# A nanobody against an Oceanospirillum cyclase

An arginine projects from a helix of this Oceanospirillum cyclase, one turn from a glutamate. Beside this charged pair, a largely hydrophobic surface runs across the helices to the edge of a β-strand. The binder studied here is a 125-residue nanobody.

The target sequence, which may be one domain of the protein: MAMFVVNHKVNDFSTWKLVYDAHQATRNKFGIHDHFVIQSENDPNDVTIIGEGTEQHLRAFLASDELLNAMHSAGVIGEPKVIVGEDCL

The starting nanobody: QVQLVESGGGSVQAGGSLRLSCAASGRTDTIVAVAWFRQAPGKERENVAVIRRSSGSTYYAESVKGRFTISRDNAKNTVYLQMNSLKPEDTAVYYCAAQFLWFDDPTNPENYSYWGQGTQVTVSS

Structure prediction before any mutation:
Amino acid sequence: MAMFVVNHKVNDFSTWKLVYDAHQATRNKFGIHDHFVIQSENDPNDVTIIGEGTEQHLRAFLASDELLNAMHSAGVIGEPKVIVGEDCL
Amino acid sequence: QVQLVESGGGSVQAGGSLRLSCAASGRTDTIVAVAWFRQAPGKERENVAVIRRSSGSTYYAESVKGRFTISRDNAKNTVYLQMNSLKPEDTAVYYCAAQFLWFDDPTNPENYSYWGQGTQVTVSS
């Protein structure tokens, strides 16, 4: 089981959140389970998502056209950053 | 969503040079990094070089440092790999790849969403 942290900017959080929530069925198909969606206190459009999945499914999802399309529809901008790793607690 | 087409492969004598090109089309604005990978027969794909869109910063595998240069033209839709001082060990199929997320390990081929068809480079003694 791998953990992921994704950070990116969005044009508008409320618009992004609607698309993100609508994308839940696709994440479920890949076995991706989000745990947290965090807005930066300094910028409500600076968003961090933390979740988990098997490493194989997570990497397939993170490289997928489905995610790219969802990010475009949701108004993700700039350079999304990703860490994939293990929970050390 | 992004198409990548490699060109510039071929056969060359050891010590020679080749320049590979990777032309991108489609949603090229989504690309955050372009990399070159290579695969020799019976071996796994290995990263050769990476260029990051936002900073222009580059990474090179130790085996090619000082001999290969990754670069991007002003049109920003084509990435090059200049290969100098070629050795027989550089013989491989070379692949261009692009990612739309910036991973903190940009050398892992599993992090790349889009791949070209590959171009053969053969370096003879």
């Amino acid at each position: 089981m791998a953990m992921f942290v994704v950070n990116h900017k969005v044009n508008d959080f409320s618009t992004w959140k609607l698309v993100y929530d609508a994308h839940q069925a696709t994440r479920n198909k890949f076995g991706i389970h989000d745990h947290f969606v965090i807005q930066s206190e300094n910028d409500p459009n600076d968003v961090t998502i933390i979740g988990e999945g098997t490493e194989q499914h997570l990497r397939a999802f993170l490289a997928s056209d489905e995610l790219l399309n969802a990010m475009h529809s949701a108004g993700v901008i700039g350079e999304p950053k990703v860490i994939v790793g293990e929970d050390c607690l | 969503q992004v198409q990548l087409v490699e060109s510039g492969g071929g056969s060359v004598q050891a010590g020679g040079s080749l320049r590979l090109s990777c032309a991108a089309s489609g949603r090229t604005d989504t690309i955050v990094a372009v990399a070159w990978f290579r695969q020799a027969p019976g071996k796994e794909r290995e990263n050769v070089a990476v260029i990051r869109r936002s900073s222009g910063s580059t990474y090179y595998a130790e085996s090619v440092k000082g001999r290969f240069t990754i670069s991007r033209d002003n049109a920003k839709n084509t990435v090059y790999l200049q290969m100098n001082s070629l050795k027989p060990e550089d013989t491989a199929v070379y692949y261009c790849a692009a990612q739309f997320l910036w991973f903190d390990d940009p050398t892992n081929p599993e992090n790349y969403s889009y791949w070209g068809q590959g171009t053969q480079v053969t370096v003879s003694s």

All structures and effects described here come from computation, and none from experiment. Residues are numbered sequentially along each chain, without an antibody numbering scheme.

At the outset, the binder's CDR3 lays F100, L101 and F103 on the hydrophobic surface, while W102 and D104 form backbone hydrogen bonds along the strand edge. Its E110 and N111 meet the target's arginine, R59. CDR1 lies near the target's L68 and H72, and CDR2 reaches its E79. Each round changes one binder residue and is compared with the parent sequence, the best design up to that point.

## CDR3 and the helical face

Round 1 introduces Q99S in CDR3, and predicted affinity is higher. Neither glutamine nor serine makes a lasting contact with the target, so the contacts do not explain the gain. A smaller residue may help the loop position its neighbour F100. Q99S joins the parent sequence.

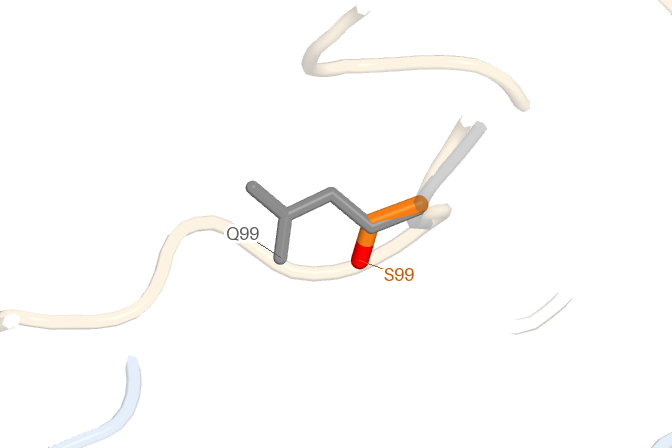
Q99S, with no target residue near enough to draw; in the close-ups the old side chain is gray, the new one orange and target residues blue. Each close-up shows one of several predicted models, with close polar atoms joined by dashes; a bond that most other predictions lack is treated as absent in the text.

In round 2, N108S leaves predicted affinity about the same. The asparagine only grazes the target's R59, and serine loses even that, although the binder's E110 now rests against R59. Neither small polar residue seems to contribute much, and the parent sequence keeps N108.

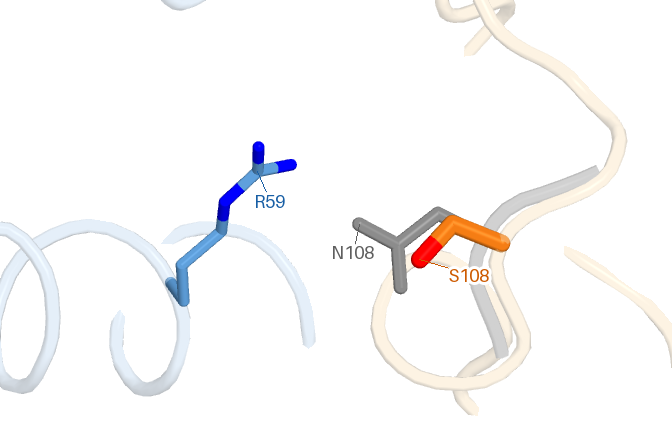
N108S beside the target's R59.

S113M, in round 3, has no clear effect on predicted binding. Serine lies against the target's A63 and hydrogen-bonds to its backbone, whereas methionine keeps only the packing. The binder also loses the hydrogen bond from Y114 to the target's D65 and the contact of F100 with S64, while its R27 gains contact with L68. New packing may offset the losses, but the change is not kept.

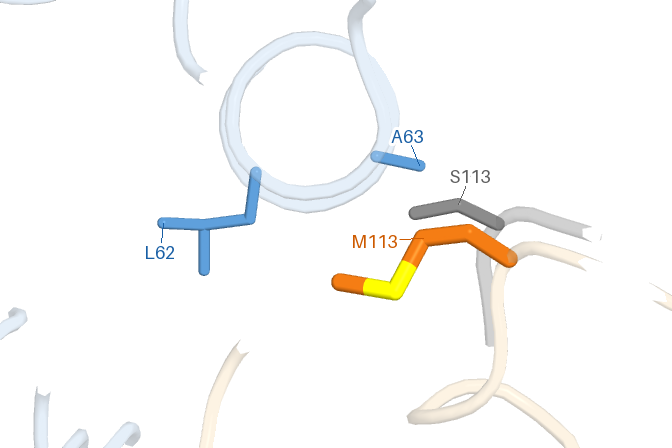
S113M with the target's L62 and A63.

The Y114D change of round 4 is predicted to impair binding. Tyrosine donates a hydrogen bond to the target's D65. Aspartate is too short to take its place, carries the same charge as D65 and finds no stable partner. The neighbouring S113 also loses its bond to the target's A63. Since round 3 gave up both bonds without a clear penalty, the tyrosine ring itself may matter. Y114 stays.

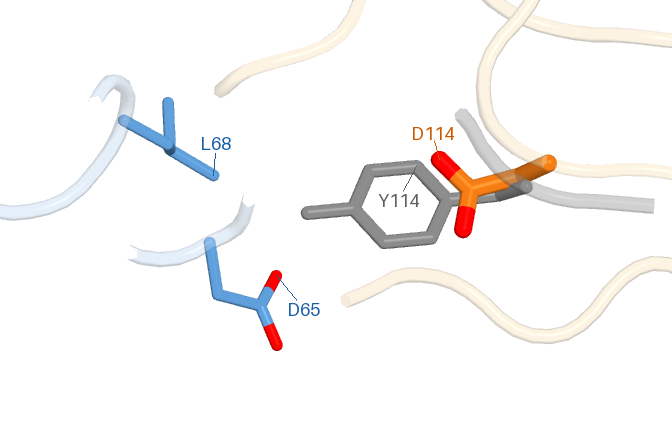
Y114D with the target's D65 and L68.

With S113W in round 5, predicted affinity is much lower. Tryptophan touches the target's L62 as well as A63, but the backbone hydrogen bond disappears. The binder's F100 loses contact with S64 and L67, and its Y114 lets go of D65. Flexible methionine was tolerated here, so the rigid indole probably crowds the interface and unseats F100. The parent sequence retains serine.

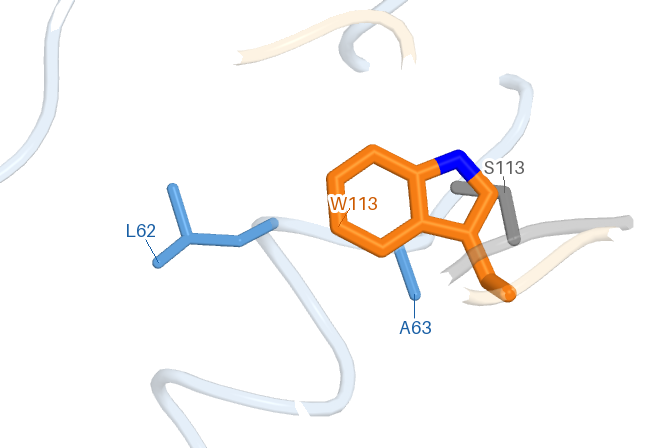
S113W with the target's L62 and A63.

Round 6 brings N108R, which is predicted to improve binding. Where asparagine only brushed the target's R59, arginine lies against it and reaches E55 to form a salt bridge. That bridge plausibly outweighs having two positive charges close together. The binder's E110 gains contact with R59 too, but it did so with N108S to no benefit. N108R is carried forward alongside Q99S.

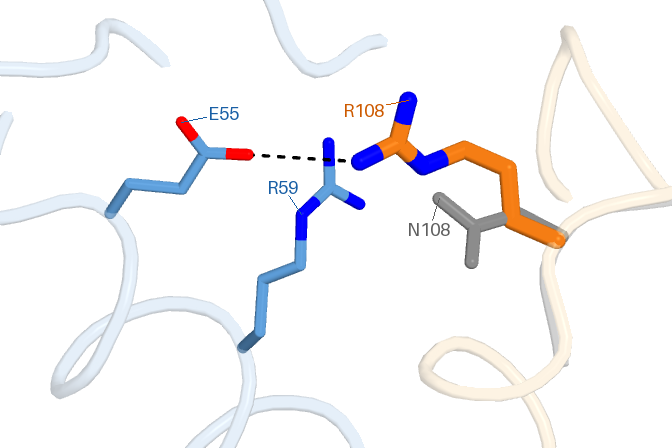
N108R with the target's E55 and R59.

## The hydrophobic patch and CDR1

Predicted affinity is much lower after round 7's F100L. The phenylalanine ring spreads across the target's A63, S64, L67, L68 and M71, while leucine reaches only L68. The binder's Q1 and T30 also lose their contacts with D65 and L68, respectively. Hydrophobicity alone appears insufficient, as the patch seems to need a broad, flat side chain. F100 remains.

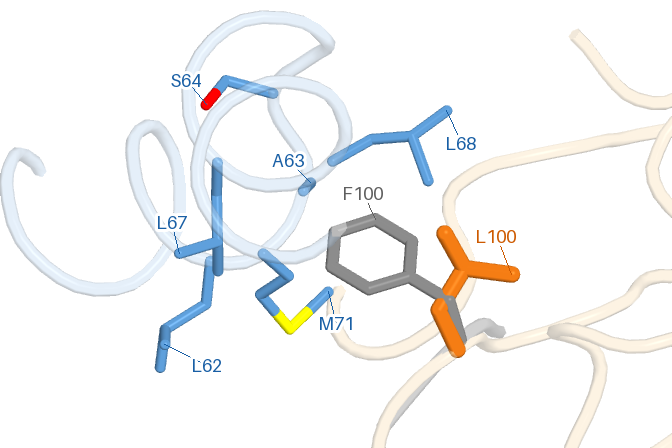
F100L with the target's L62, A63, S64, L67, L68 and M71.

Round 8 places T30Y in CDR1, with predicted affinity essentially unchanged. Tyrosine preserves threonine's contact with the target's L68 and adds packing and a hydrogen bond to H72, while the binder's F100 slips off S64. The added contacts may be too exposed to solvent to yield a net gain. The parent sequence keeps T30.

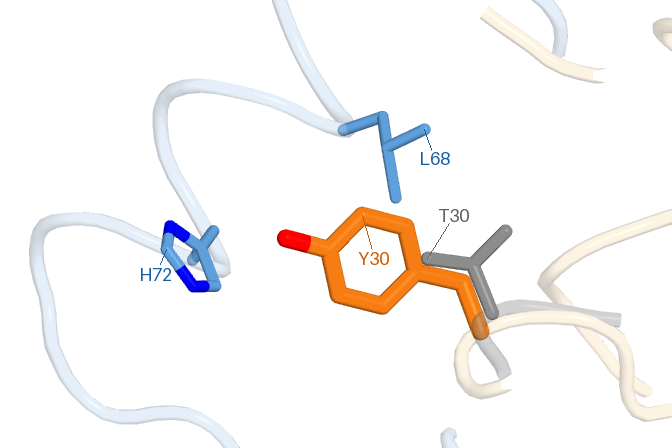
T30Y with the target's L68 and H72.

R27L, also in CDR1, is predicted to impair binding in round 9. Arginine in the parent sequence hydrogen-bonds to the target's H72. Leucine has no side-chain donor and only skims L68 and N69. The binder's F100 also loses contact with S64, and its R108 no longer packs against R59. A long polar side chain seems better suited to this rim, and R27 is retained.

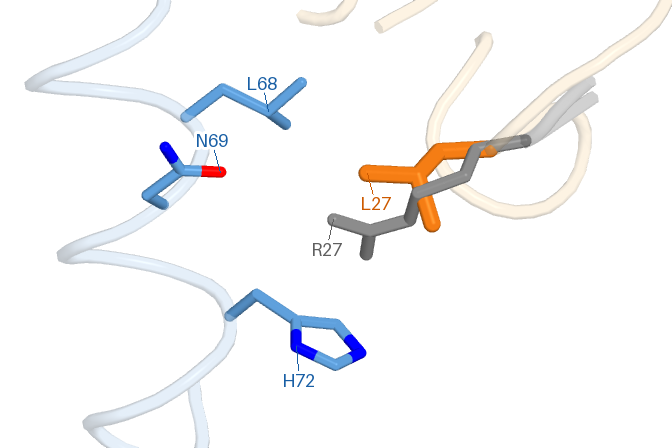
R27L with the target's L68, N69 and H72.

In round 10, L101V gives a lower predicted affinity. Leucine spans the target's helical residues L62 and M71 on one side and P80 and V82 on the other. Valine, a carbon shorter, holds only P80 and V82, and the binder's S113 stops packing against A63. The smaller residue probably leaves a hydrophobic hollow underfilled, and the change is dropped.

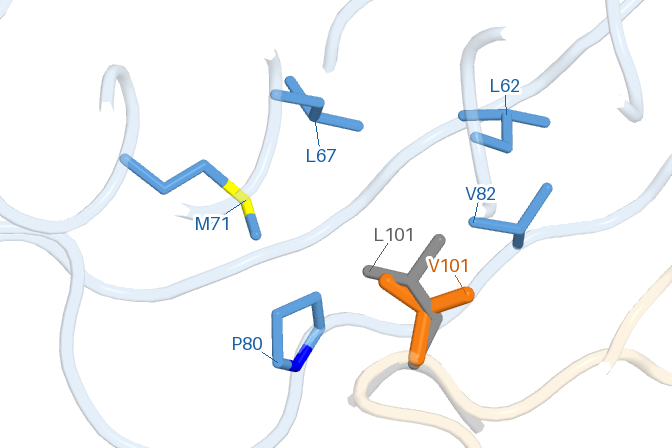
L101V with the target's L62, L67, M71, P80 and V82.

## Charged flanks and the helical face

N111D, the change in round 11, is predicted to improve binding. Asparagine offers the target's R59 a neutral hydrogen bond. Aspartate, nearly identical in shape, settles against it and forms a salt bridge. The binder's E110 also no longer sits close to the like-charged E55 of the target. Better charge pairing is the likely reason for the gain, and the parent sequence becomes Q99S/N108R/N111D.

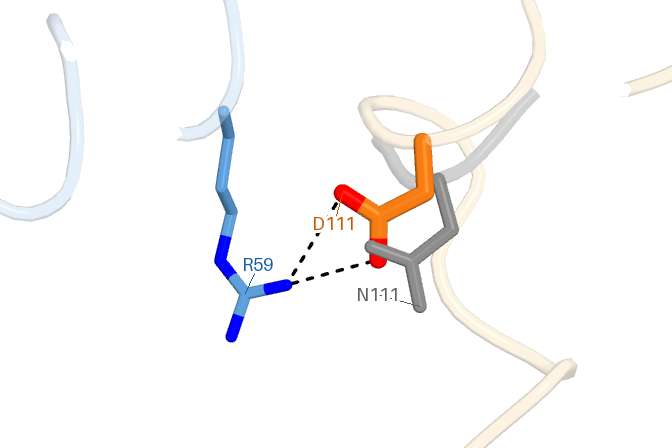
N111D with the target's R59.

Round 12 tests F100K, and predicted affinity is far lower. Like leucine, lysine retains only the target's L68 from the patch the ring covered, and it forms no salt bridge with nearby D65. The binder also loses the contacts of Q1 with D65, R27 with H72 and F103 with V84. A slender, charged side chain seems a poor match for this mostly nonpolar surface, so phenylalanine stays.

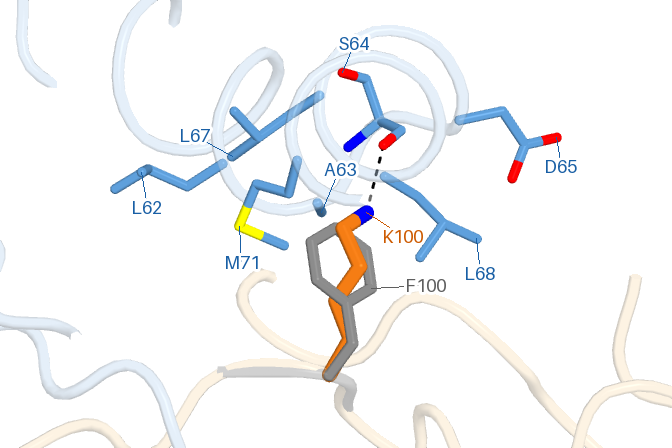
F100K with the target's L62, A63, S64, D65, L67, L68 and M71.

For S54K in CDR2, round 13 predicts much the same affinity as before. Serine hydrogen-bonds to the target's E79, whereas lysine leans against it without forming a salt bridge. The binder's W102 and F103 lose their contacts with E79 and V84, respectively. Its R52 already pairs with E79, which may leave little for another positive charge to add. S54 is kept.

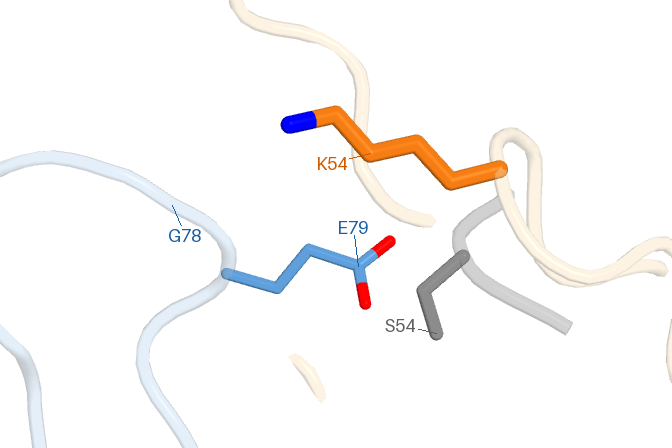
S54K with the target's G78 and E79.

Round 14 repeats F100L on the parent sequence that now carries N111D, and it is predicted to impair binding, though less severely than in round 7. Leucine again touches only the target's L68, and the binder's Q1 and T30 lose the same contacts. This time its Y114 trades the hydrogen bond with D65 for packing against L68. The apparent need for the ring persists, and F100 is retained.

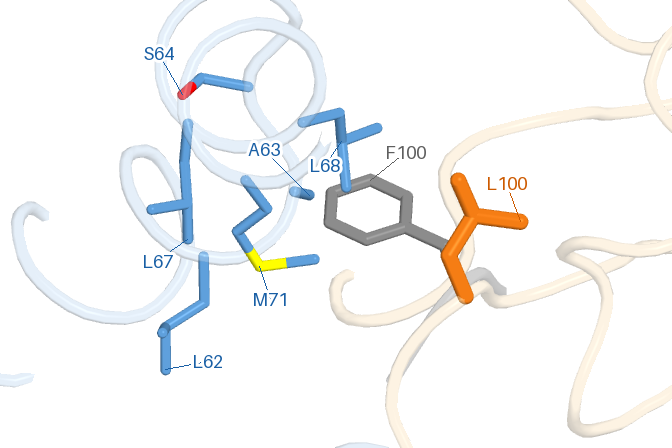
F100L with the target's L62, A63, S64, L67, L68 and M71.

Predicted affinity is lower with Y114V in round 15. Valine cannot hydrogen-bond to the target's D65 and makes no lasting contact, while the binder's Q1 loses D65 and its F100 loses S64. Since a neutral replacement also carries a penalty, charge repulsion is unlikely to be the whole explanation for Y114D. Tyrosine's bulk may support its neighbours, and it stays.

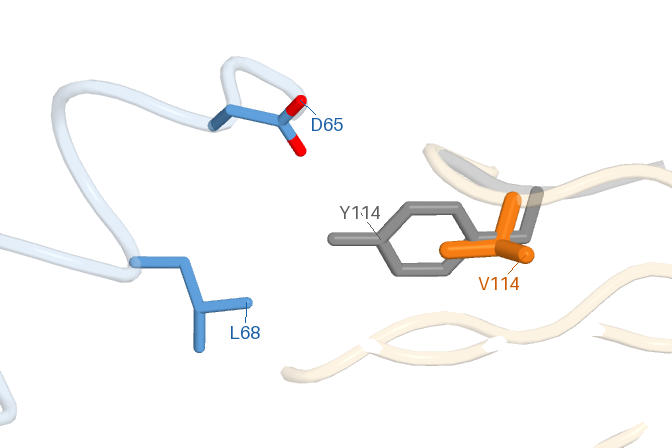
Y114V with the target's D65 and L68.

In round 16, R27W is predicted to impair binding. Tryptophan lies against the target's L68 and H72 but does not reproduce arginine's hydrogen bond to H72. The binder's Y114 gains contact with L68, while its Q1 and F100 lose D65 and S64, respectively. As with leucine, nonpolar contact apparently cannot replace what arginine supplies, and R27 remains.

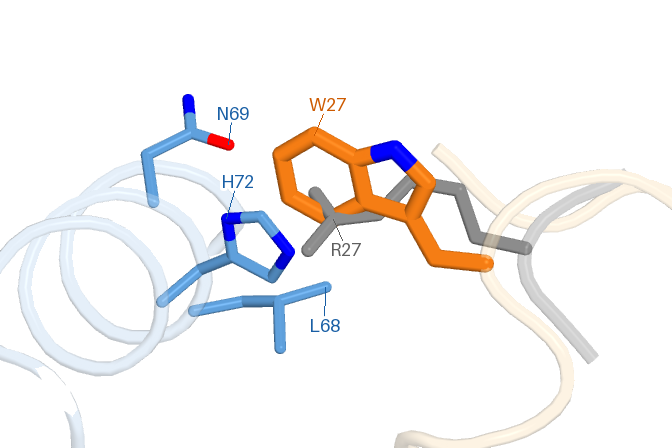
R27W with the target's L68, N69 and H72.

## What the target wants

The best design carries Q99S/N108R/N111D. Its predicted affinity is much higher than that of the starting nanobody, and its interface is modelled with confidence.

Its sequence: QVQLVESGGGSVQAGGSLRLSCAASGRTDTIVAVAWFRQAPGKERENVAVIRRSSGSTYYAESVKGRFTISRDNAKNTVYLQMNSLKPEDTAVYYCAASFLWFDDPTRPEDYSYWGQGTQVTVSS

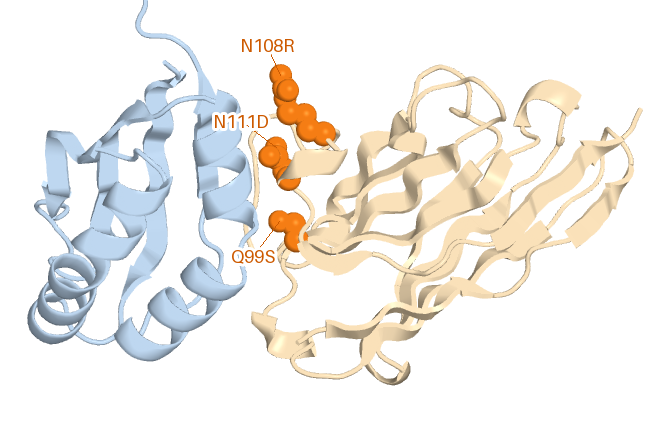
The final complex, with the target pale blue, the binder pale orange and the side chains that differ from the start as orange spheres.

The predictions favor a hydrophobic CDR3 core, with phenylalanine at binder position 100 covering the patch around the target's L67 and L68, and leucine at 101 reaching from L62 and M71 across to V82. The binder's W102, F103 and D104 line the strand edge, although no round tests them.

Around that core, they favor complementary charges: arginine at binder position 108 for the target's E55, and aspartate at 111 for its R59. Arginine at 27 and tyrosine at 114 suit the target's H72 and D65, and serine is preferred to glutamine at 99 despite making no steady contact.

The changes to avoid are smaller or charged residues at binder position 100, shorter ones at 101 or 114, nonpolar replacements at 27 and a bulky ring at 113. Tyrosine at 30, lysine at 54 and methionine at 113 are tolerated, but bring no predicted gain in binding.